# Mutating a nanobody against a DUF6318 family protein

The target was a DUF6318 family protein from Dermacoccus, possibly a single domain of it.

Target sequence: MAPSDMSRIASGNGSTSTSKGTKSSAVSTSLSAPADRFAIPEAAKAHTHEGAKAFVKFYWQTLNALDRAPQEGVLPRFGASDCESCRLQEKAGKKLVAEGARIESKNARYSNFQVRKDSTPDSVIVTFVQEDDGSTRIEANGARKVLPPVNLAVAARADWNGAEWKLGASGADERP

Starting nanobody, numbered sequentially rather than by an antibody scheme: EVQLVESGGGLVQAGGSLRLSCVASGIDISGKSMAWYRQPPGNERDWVATIFGGTTDYADSVKGRFTVSRDNAKNTLYLQMNSLEPEDTATYYCWDPLGIIWGQGTLVTVSS

Here is the predicted structure of the unmutated complex.
């Protein structure tokens, strides 16, 4: 991923398209069972370092799924109310919905999950590698734009609210 | 302990210029991705600019007017802001994405 695209994938930013998109008619047909696509896996429910890792992986898998089939209101279920990266990611997803656009990555993969030493039981910083072999932005009218491969170091803070993990912050940097 | 400390904010007339500084301690910012964000009064924090190595990127609203740079010897990130507009009024924050660290912010007020 070129530096200009880093914030949309990992921490979100205000880099947004102003192009007018019509909402896809498929939006109305996708109302059935959105919760099943985004159920927190059992492994991510544990109040442990392994639970935090599983939750962070789930969050990034959800980001990838929402790029492919944009839907508002999903990410806020998994982000803390003060998570700015979460808010920016949701804002970017809302633009995809409004424009009728989507993004399809090739071979998206997440590896090397580790817990950073400055973590606490209720605030766990997970680091990992995010890669893909490029992606395609597809506009409502079918126009296609190729985006470069992603190779990112990612840091994400998972915060335990007493009942479940929420994403509290995230950031990324390109790997050499 | 890692800290990011912004400075250089203040009151400036529309059309004017300011340079913000972010001094980092406890980390070496050379070669790292570093960013500027801003939070207008009563609004959410928005991305402004990112620097990674020798490459920079900007929000559309500031392209051509703002320049992000760094001085590795001083471990300092800069934001040069030219042709300031009242809409640029905000608290400006330095951000270390991988460290998950914000600075405390510096207020910029652009009067019309």
């Amino acid at each position: 991923m070129a530096p200009s695209d880093m914030s949309r994938i990992a921490s979100g930013n205000g880099s947004t398209s102003t192009s007018k998109g019509t909402k896809s008619s498929a939006v109305s047909t996708s109302l059935s069972a959105p919760a099943d696509r985004f159920a927190i896996p059992e492994a991510a429910k544990a109040h442990t370092h392994e639970g935090a890792k599983a939750f962070v992986k789930f969050y990034w898998q959800t980001l990838n799924a929402l790029d492919r089939a944009p839907q508002e209101g999903v990410l806020p279920r998994f982000g803390a109310s003060d998570c700015e990266s979460c808010r920016l990611q949701e804002k970017a997803g809302k633009k995809l919905v409004a424009e009728g656009a989507r993004i399809e990555s090739k071979n998206a993969r997440y590896s090397n999950f580790q817990v950073r030493k400055d973590s606490t039981p209720d605030s766990v910083i997970v680091t990992f590698v995010q890669e893909d072999d490029g992606s395609t932005r597809i506009e409502a009218n079918g126009a296609r734009k190729v985006l470069p491969p992603v190779n990112l170091a990612v840091a994400a803070r998972a915060d335990w609210n007493g009942a479940e993990w929420k994403l509290g912050a995230s950031g990324a940097d390109e790997r050499p | 302990e890692v800290q990011l400390v912004e400075s250089g904010g203040g009151l400036v007339q529309a059309g004017g210029s300011l340079r913000l500084s972010c001094v980092a301690s406890g980390i070496d910012i050379s070669g790292k991705s570093m960013a500027w964000y801003r939070q207008p009064p009563g609004n959410e924090r928005d991305w402004v600019a990112t620097i990674f190595g020798g490459t920079t990127d900007y929000a559309d609203s500031v392209k051509g007017r703002f320049t992000v740079s760094r001085d590795n010897a001083k471990n300092t990130l800069y934001l040069q802001m030219n042709s300031l507009e009242p809409e640029d009024t905000a608290t400006y924050y330095c951000w270390d994405p991988l460290g998950i660290i914000w600075g405390q912010g510096t207020l910029v007020t652009v009067s019309s």

All structures and effects described here were computed predictions, untested by experiment.

## Round 1: Ser33Tyr and Leu98His

With Ser33Tyr in CDR1 and Leu98His in CDR3, the nanobody was predicted to be a far inferior binder to the starting design, the initial reference. Ser33 had hydrogen-bonded to target Asp173 through its backbone, while Leu98 lay against target Ala153, Val154 and Asp173. The mutant could not be placed reliably, and neither mutation could be blamed alone.

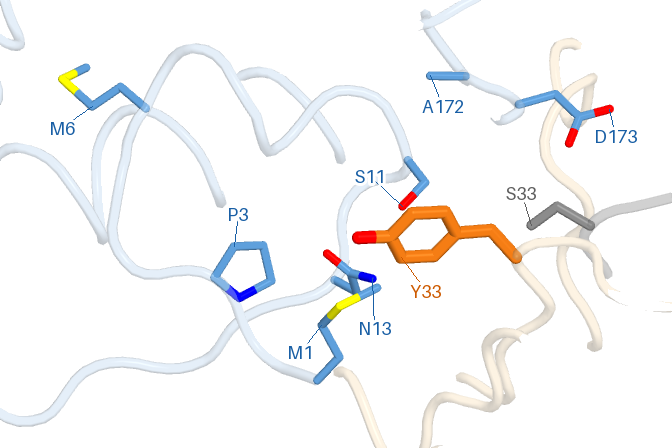
Ser33Tyr, with the old side chain gray, the new one orange, and target residues including Ala172 and Asp173 blue. The close-ups each come from a single predicted structure, whose polar contacts are dashed; some don't hold up in repeat predictions, and the text doesn't count them.

## Round 2: Pro97Asp and Ile100Val

In the variant with Pro97Asp and Ile100Val, both in CDR3, modelled binding was far weaker than in the reference. Pro97 had rested on target Gly171, and Ile100 on target Ala155, Ala156 and Ala169. No dependable pose emerged. Adding charge or shortening a side chain might each have suited this nonpolar surface poorly.

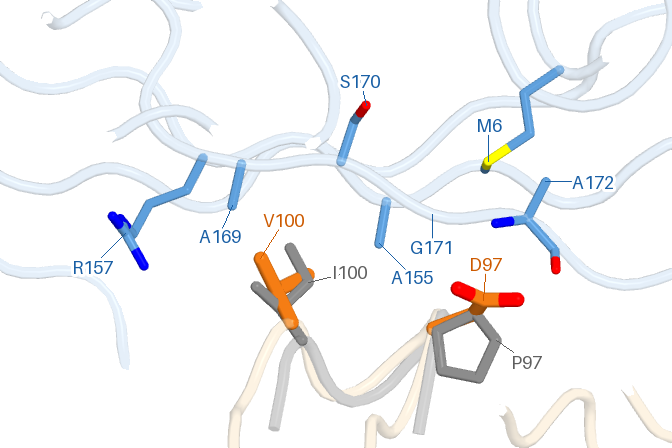
Pro97Asp and Ile100Val beside target Ala155, Ala169 and Gly171.

## Round 3: Thr55Trp

Predicted binding with Thr55Trp in CDR2 worsened sharply. Neither side chain touched the target consistently. Elsewhere, binder Ile100 gained contact with target Arg157 and binder Phe52 lost target Glu174, which hardly explained so large a decline.

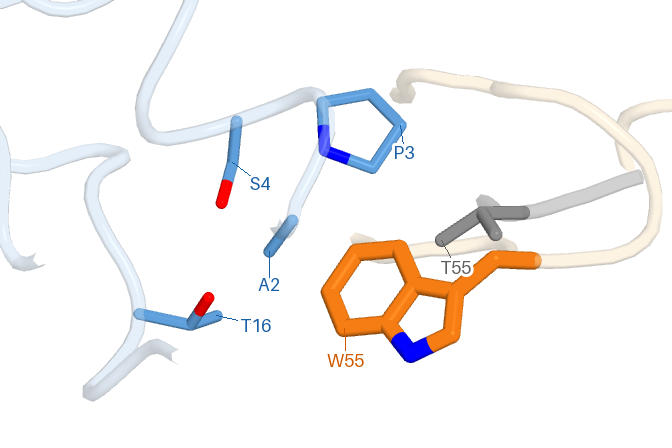
Thr55Trp with target Ala2, Pro3 and Ser4.

## Round 4: Leu98Met and Ile100Met

Had Leu98Met and Ile100Met been made in CDR3, binding would have been expected to improve, so this pair became the reference. Met98 kept leucine's contacts, including a backbone hydrogen bond to target Arg116, and added target Ala155 and Ala172. Met100 kept isoleucine's three alanines and also reached target Ile125, Arg157 and Ser170. Binder Lys32 gained a salt bridge to target Asp173.

Long, flexible methionines plausibly spread over these small strand residues better than branched side chains did, although their contributions could not be separated.

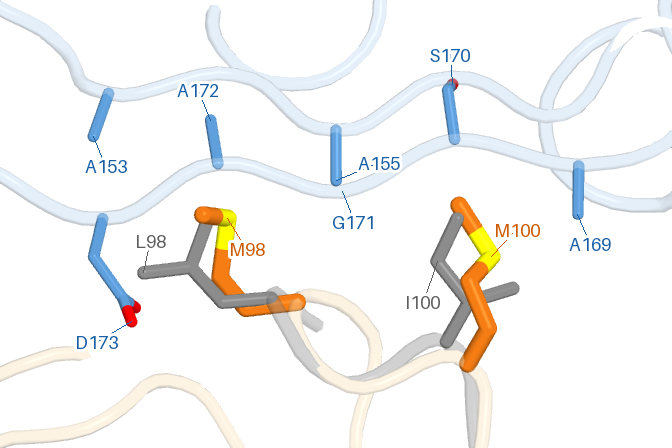
Leu98Met and Ile100Met against target Ala153, Ala155, Ala169 and Ala172.

## Round 5: Lys32Arg and Met98Trp

For the variant with Lys32Arg in CDR1 and Met98Trp in CDR3, predicted affinity declined. The pose shifted, and Arg32 only grazed target Asp173, losing the salt bridge. Trp98 reached target Thr127 but left Ala172 and Asp173. Either loss could have mattered.

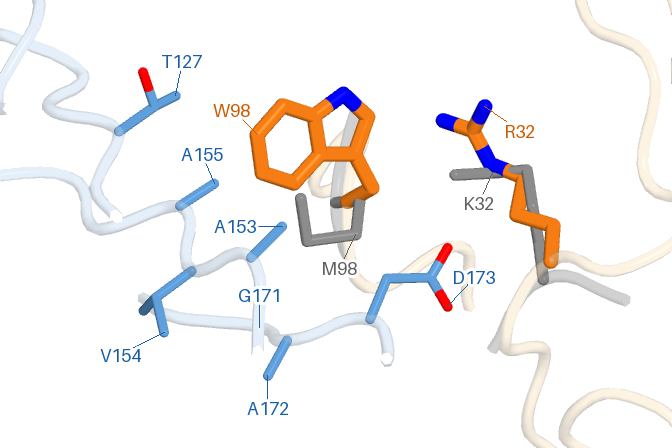
Lys32Arg and Met98Trp near target Thr127, Ala153 and Asp173.

## Round 6: Pro97Leu

With Pro97Leu installed, the nanobody was modelled as a much poorer binder. Proline had only brushed target Ser170 and Gly171, whereas leucine met target Met6 in an altered pose. Proline's value may have lain in its ring restraining CDR3.

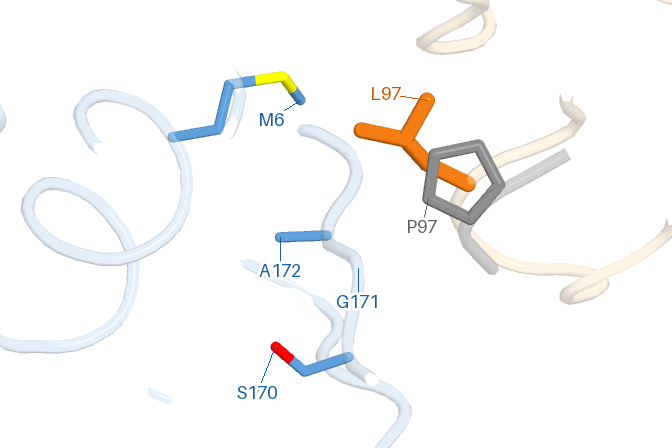
Pro97Leu with target Met6, Ser170 and Gly171.

## Round 7: Pro97Asn

In the Pro97Asn variant, predicted binding was weaker than in the reference. Asparagine settled against target Gly171, but the binder moved and its Lys32 lost the salt bridge to target Asp173. This again suggested that proline helped position its neighbours.

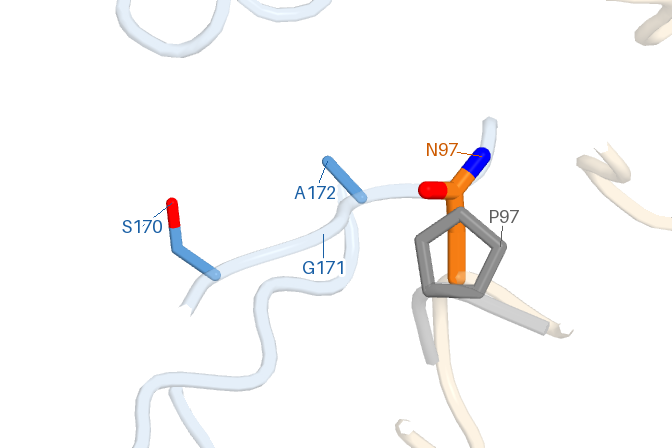
Pro97Asn beside target Ser170, Gly171 and Ala172.

## Round 8: Phe52Tyr

Computed binding with Phe52Tyr in CDR2 worsened. Phenylalanine had leaned on target Asp173 and Glu174, but tyrosine retained only Glu174 as the pose changed. The added hydroxyl gained no hydrogen bond to the target and may have been awkward to accommodate.

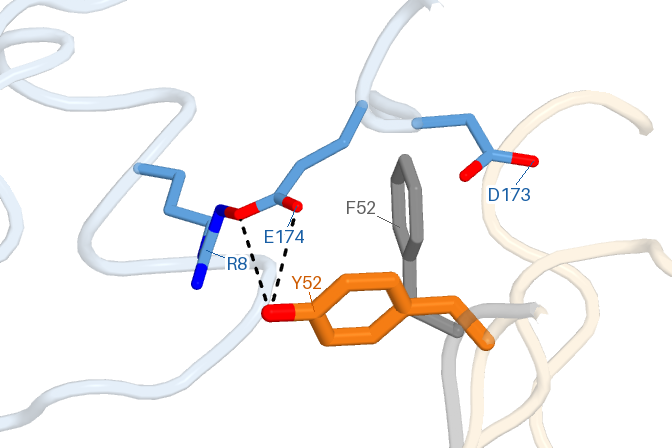
Phe52Tyr near target Asp173 and Glu174, with the old binder overlaid on the new pose.

## Round 9: Met98Ser

Had Met98Ser been made, binding was predicted to be severely compromised. The binder shifted, and serine touched only target Asp173, giving up Ala153, Val154, Ala155, Ala172 and the bond to Arg116. It was probably too small and polar to cover this patch.

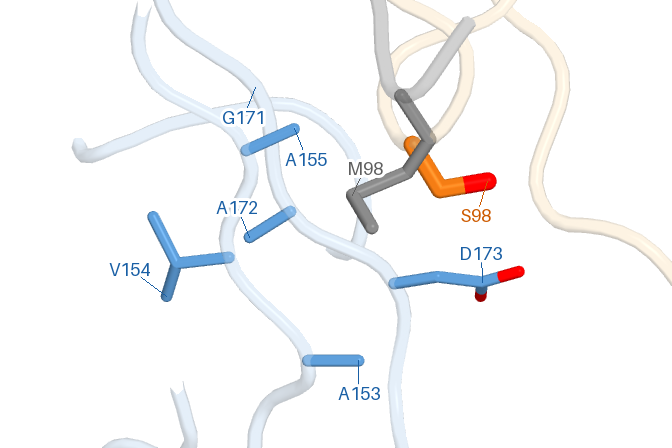
Met98Ser with target Ala153, Val154, Ala155 and Asp173.

## Round 10: Thr56Gln

For the Thr56Gln variant, predicted affinity held roughly steady. Neither polar side chain at this CDR2 position made lasting contact with the target, consistent with a site outside the interface. The reference kept threonine.

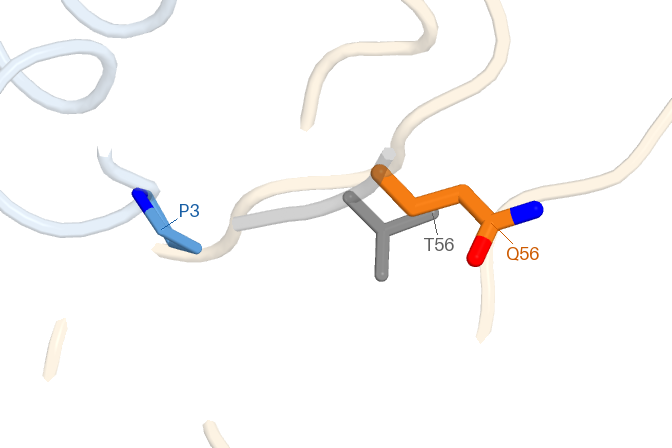
Thr56Gln with target Pro3.

## Round 11: Met100Trp

With Met100Trp installed, the nanobody was predicted to bind far less well. Methionine had fitted among target Ile125, Ala155 to Arg157, Ala169 and Ser170, whereas the mutant had no trustworthy placement. The broad, rigid indole may not have fitted where an aliphatic chain did.

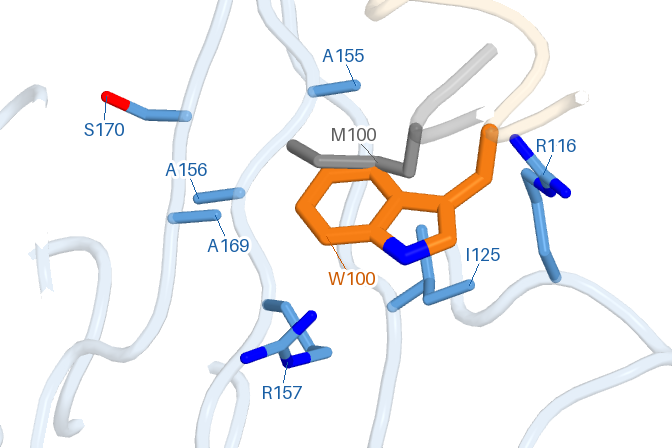
Met100Trp among target Ile125, Ala155, Arg157 and Ala169.

## Round 12: Met98Tyr

In the Met98Tyr variant, modelled binding was stronger than in the reference, and the mutation was carried forward. Tyrosine kept all of methionine's partners, including the backbone bond to target Arg116. Binder Lys32 gained packing against target Asp173, although binder Asp96 also brought a like charge near that residue. The contacts did not fully explain the gain, but a flat ring may have covered the alanine-rich strands more snugly.

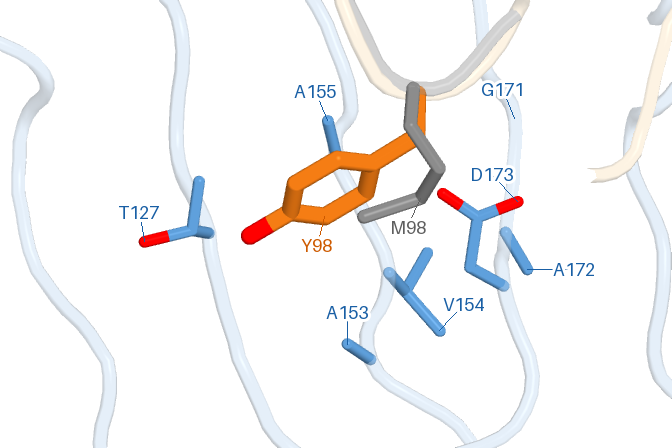
Met98Tyr against target Ala153, Ala155, Ala172 and Asp173.

## Round 13: Pro97Asn

Predicted binding with Pro97Asn, now beside Tyr98, worsened greatly. Proline had touched target Asn13, while asparagine formed backbone-to-backbone hydrogen bonds with target Gly171 and Ala172. These apparently could not make up for losing proline, perhaps because the loop became less constrained.

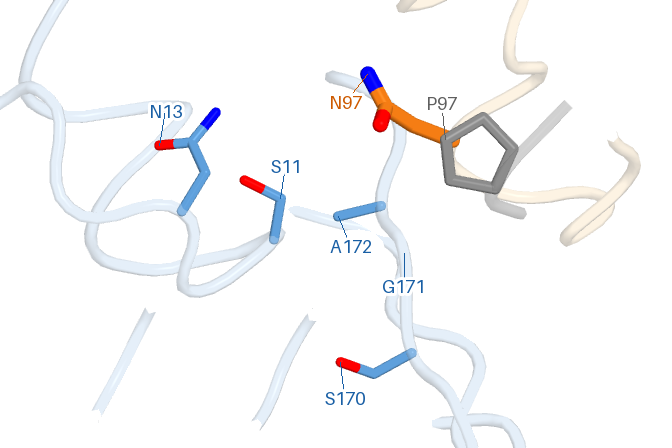
Pro97Asn with target Asn13, Gly171 and Ala172.

## Round 14: Thr55Trp

Had Thr55Trp been made alongside Tyr98 and Met100, binding would have been expected to improve, and this variant became the reference. Threonine had by now been touching target Met1, Ala2 and Pro3. Tryptophan instead lay on Ala10 in a target helix, and the pose shifted. Binder Gly31 and Ser33 formed backbone-to-backbone hydrogen bonds with target Glu174 and Ala172, respectively. Target Asp173 lost its bond to Ser33 but also its unfavourable closeness to binder Asp96.

The same mutation had fared badly in round 3, so its benefit seemed to depend on the remodelled CDR3.

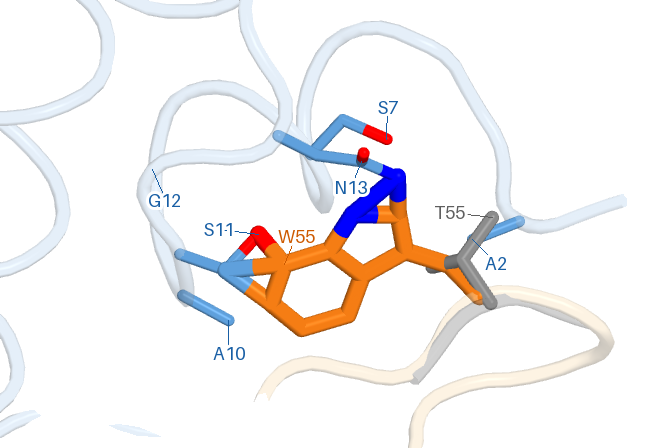
Thr55Trp near target Ala2 and Ala10, with the old binder overlaid on the new pose.

## Round 15: Pro97Arg and Tyr98Ile

For the variant with Pro97Arg and Tyr98Ile, computed affinity declined steeply. Arginine traded proline's contact with target Gly171 for a hydrogen bond to the backbone of target Ser170, and isoleucine lost target Ala155. The new CDR1 backbone bonds also disappeared. Either mutation might have disturbed that alignment.

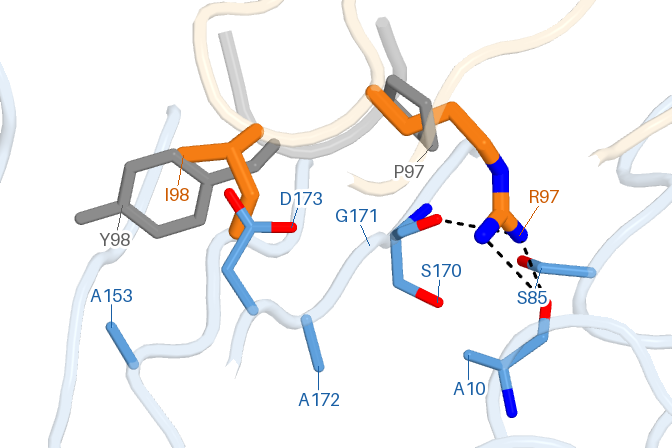
Pro97Arg and Tyr98Ile beside target Ala153, Ser170 and Gly171.

## Round 16: Trp55Arg

With Trp55Arg installed, the nanobody was predicted to be a far inferior binder. Arginine left target Ala10 for a salt bridge with target Glu174, and binder Glu44 gained another with target Arg87. However, the pose moved and CDR1 lost its backbone pairing, which was plausibly worth more than the new charge pairs.

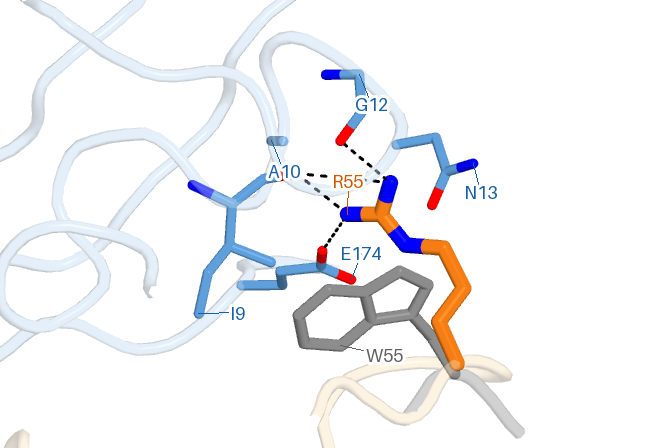
Trp55Arg near target Ala10 and Glu174, with the old binder overlaid on the new pose.

## Round 17: Asp57Asn

In the Asp57Asn variant, predicted binding was about as strong as in the reference. This CDR2 residue exchanged its salt bridge with target Lys91 for a hydrogen bond and added contact with target Leu88. The trade appeared even, and aspartate stayed.

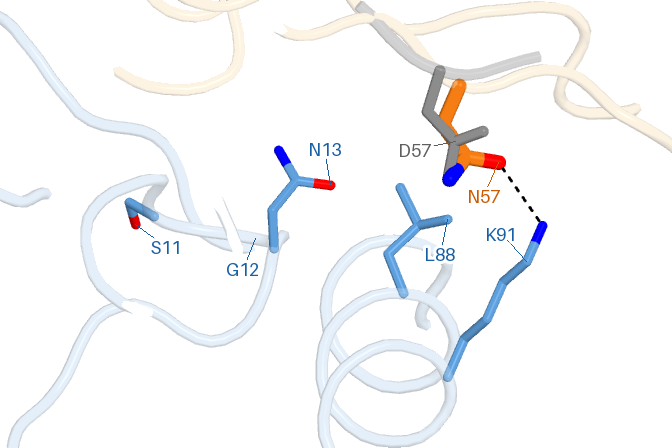
Asp57Asn beside target Leu88 and Lys91.

## Round 18: Phe52Leu

Modelled binding with Phe52Leu worsened drastically. In the reference, phenylalanine now lay against target Met6 and Leu152, whereas leucine reached only target Ile9. The smaller side chain probably could not span that hydrophobic site between helix and strand.

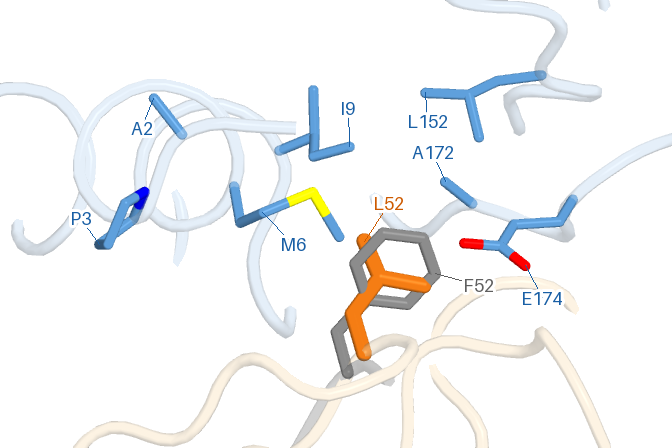
Phe52Leu among target Met6, Ile9 and Leu152.

## What the predictions favored

The best design came from round 14 and carried Thr55Trp, Leu98Tyr and Ile100Met. Its predicted binding was far better than that of the starting nanobody.

Final sequence: EVQLVESGGGLVQAGGSLRLSCVASGIDISGKSMAWYRQPPGNERDWVATIFGGWTDYADSVKGRFTVSRDNAKNTLYLQMNSLEPEDTATYYCWDPYGMIWGQGTLVTVSS

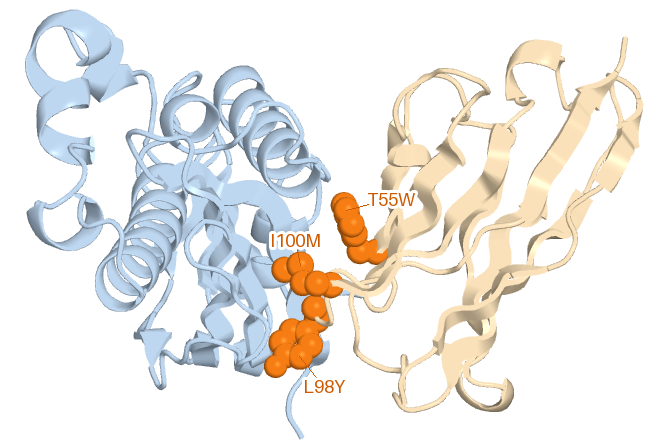
The final complex, with the target pale blue, the binder pale orange and the mutated side chains as orange spheres.

The predictions favored a CDR3 that covered the target's alanine-rich strands, with tyrosine at 98, flexible methionine at 100, and backbone bonds from 98 and 99 to target Arg116. Every variant lacking Pro97 fared worse. In CDR2, they favored phenylalanine at 52 and, once that CDR3 was present, tryptophan at 55. CDR1 supplied backbone pairing with target Ala172 and Glu174, and a salt bridge from Lys32 to target Asp173.

Binder positions 56 and 57 tolerated the polar replacements tried. The predictions argued against serine at 98, tryptophan at 100, tyrosine or leucine at 52, and new salt bridges gained at the expense of backbone pairing.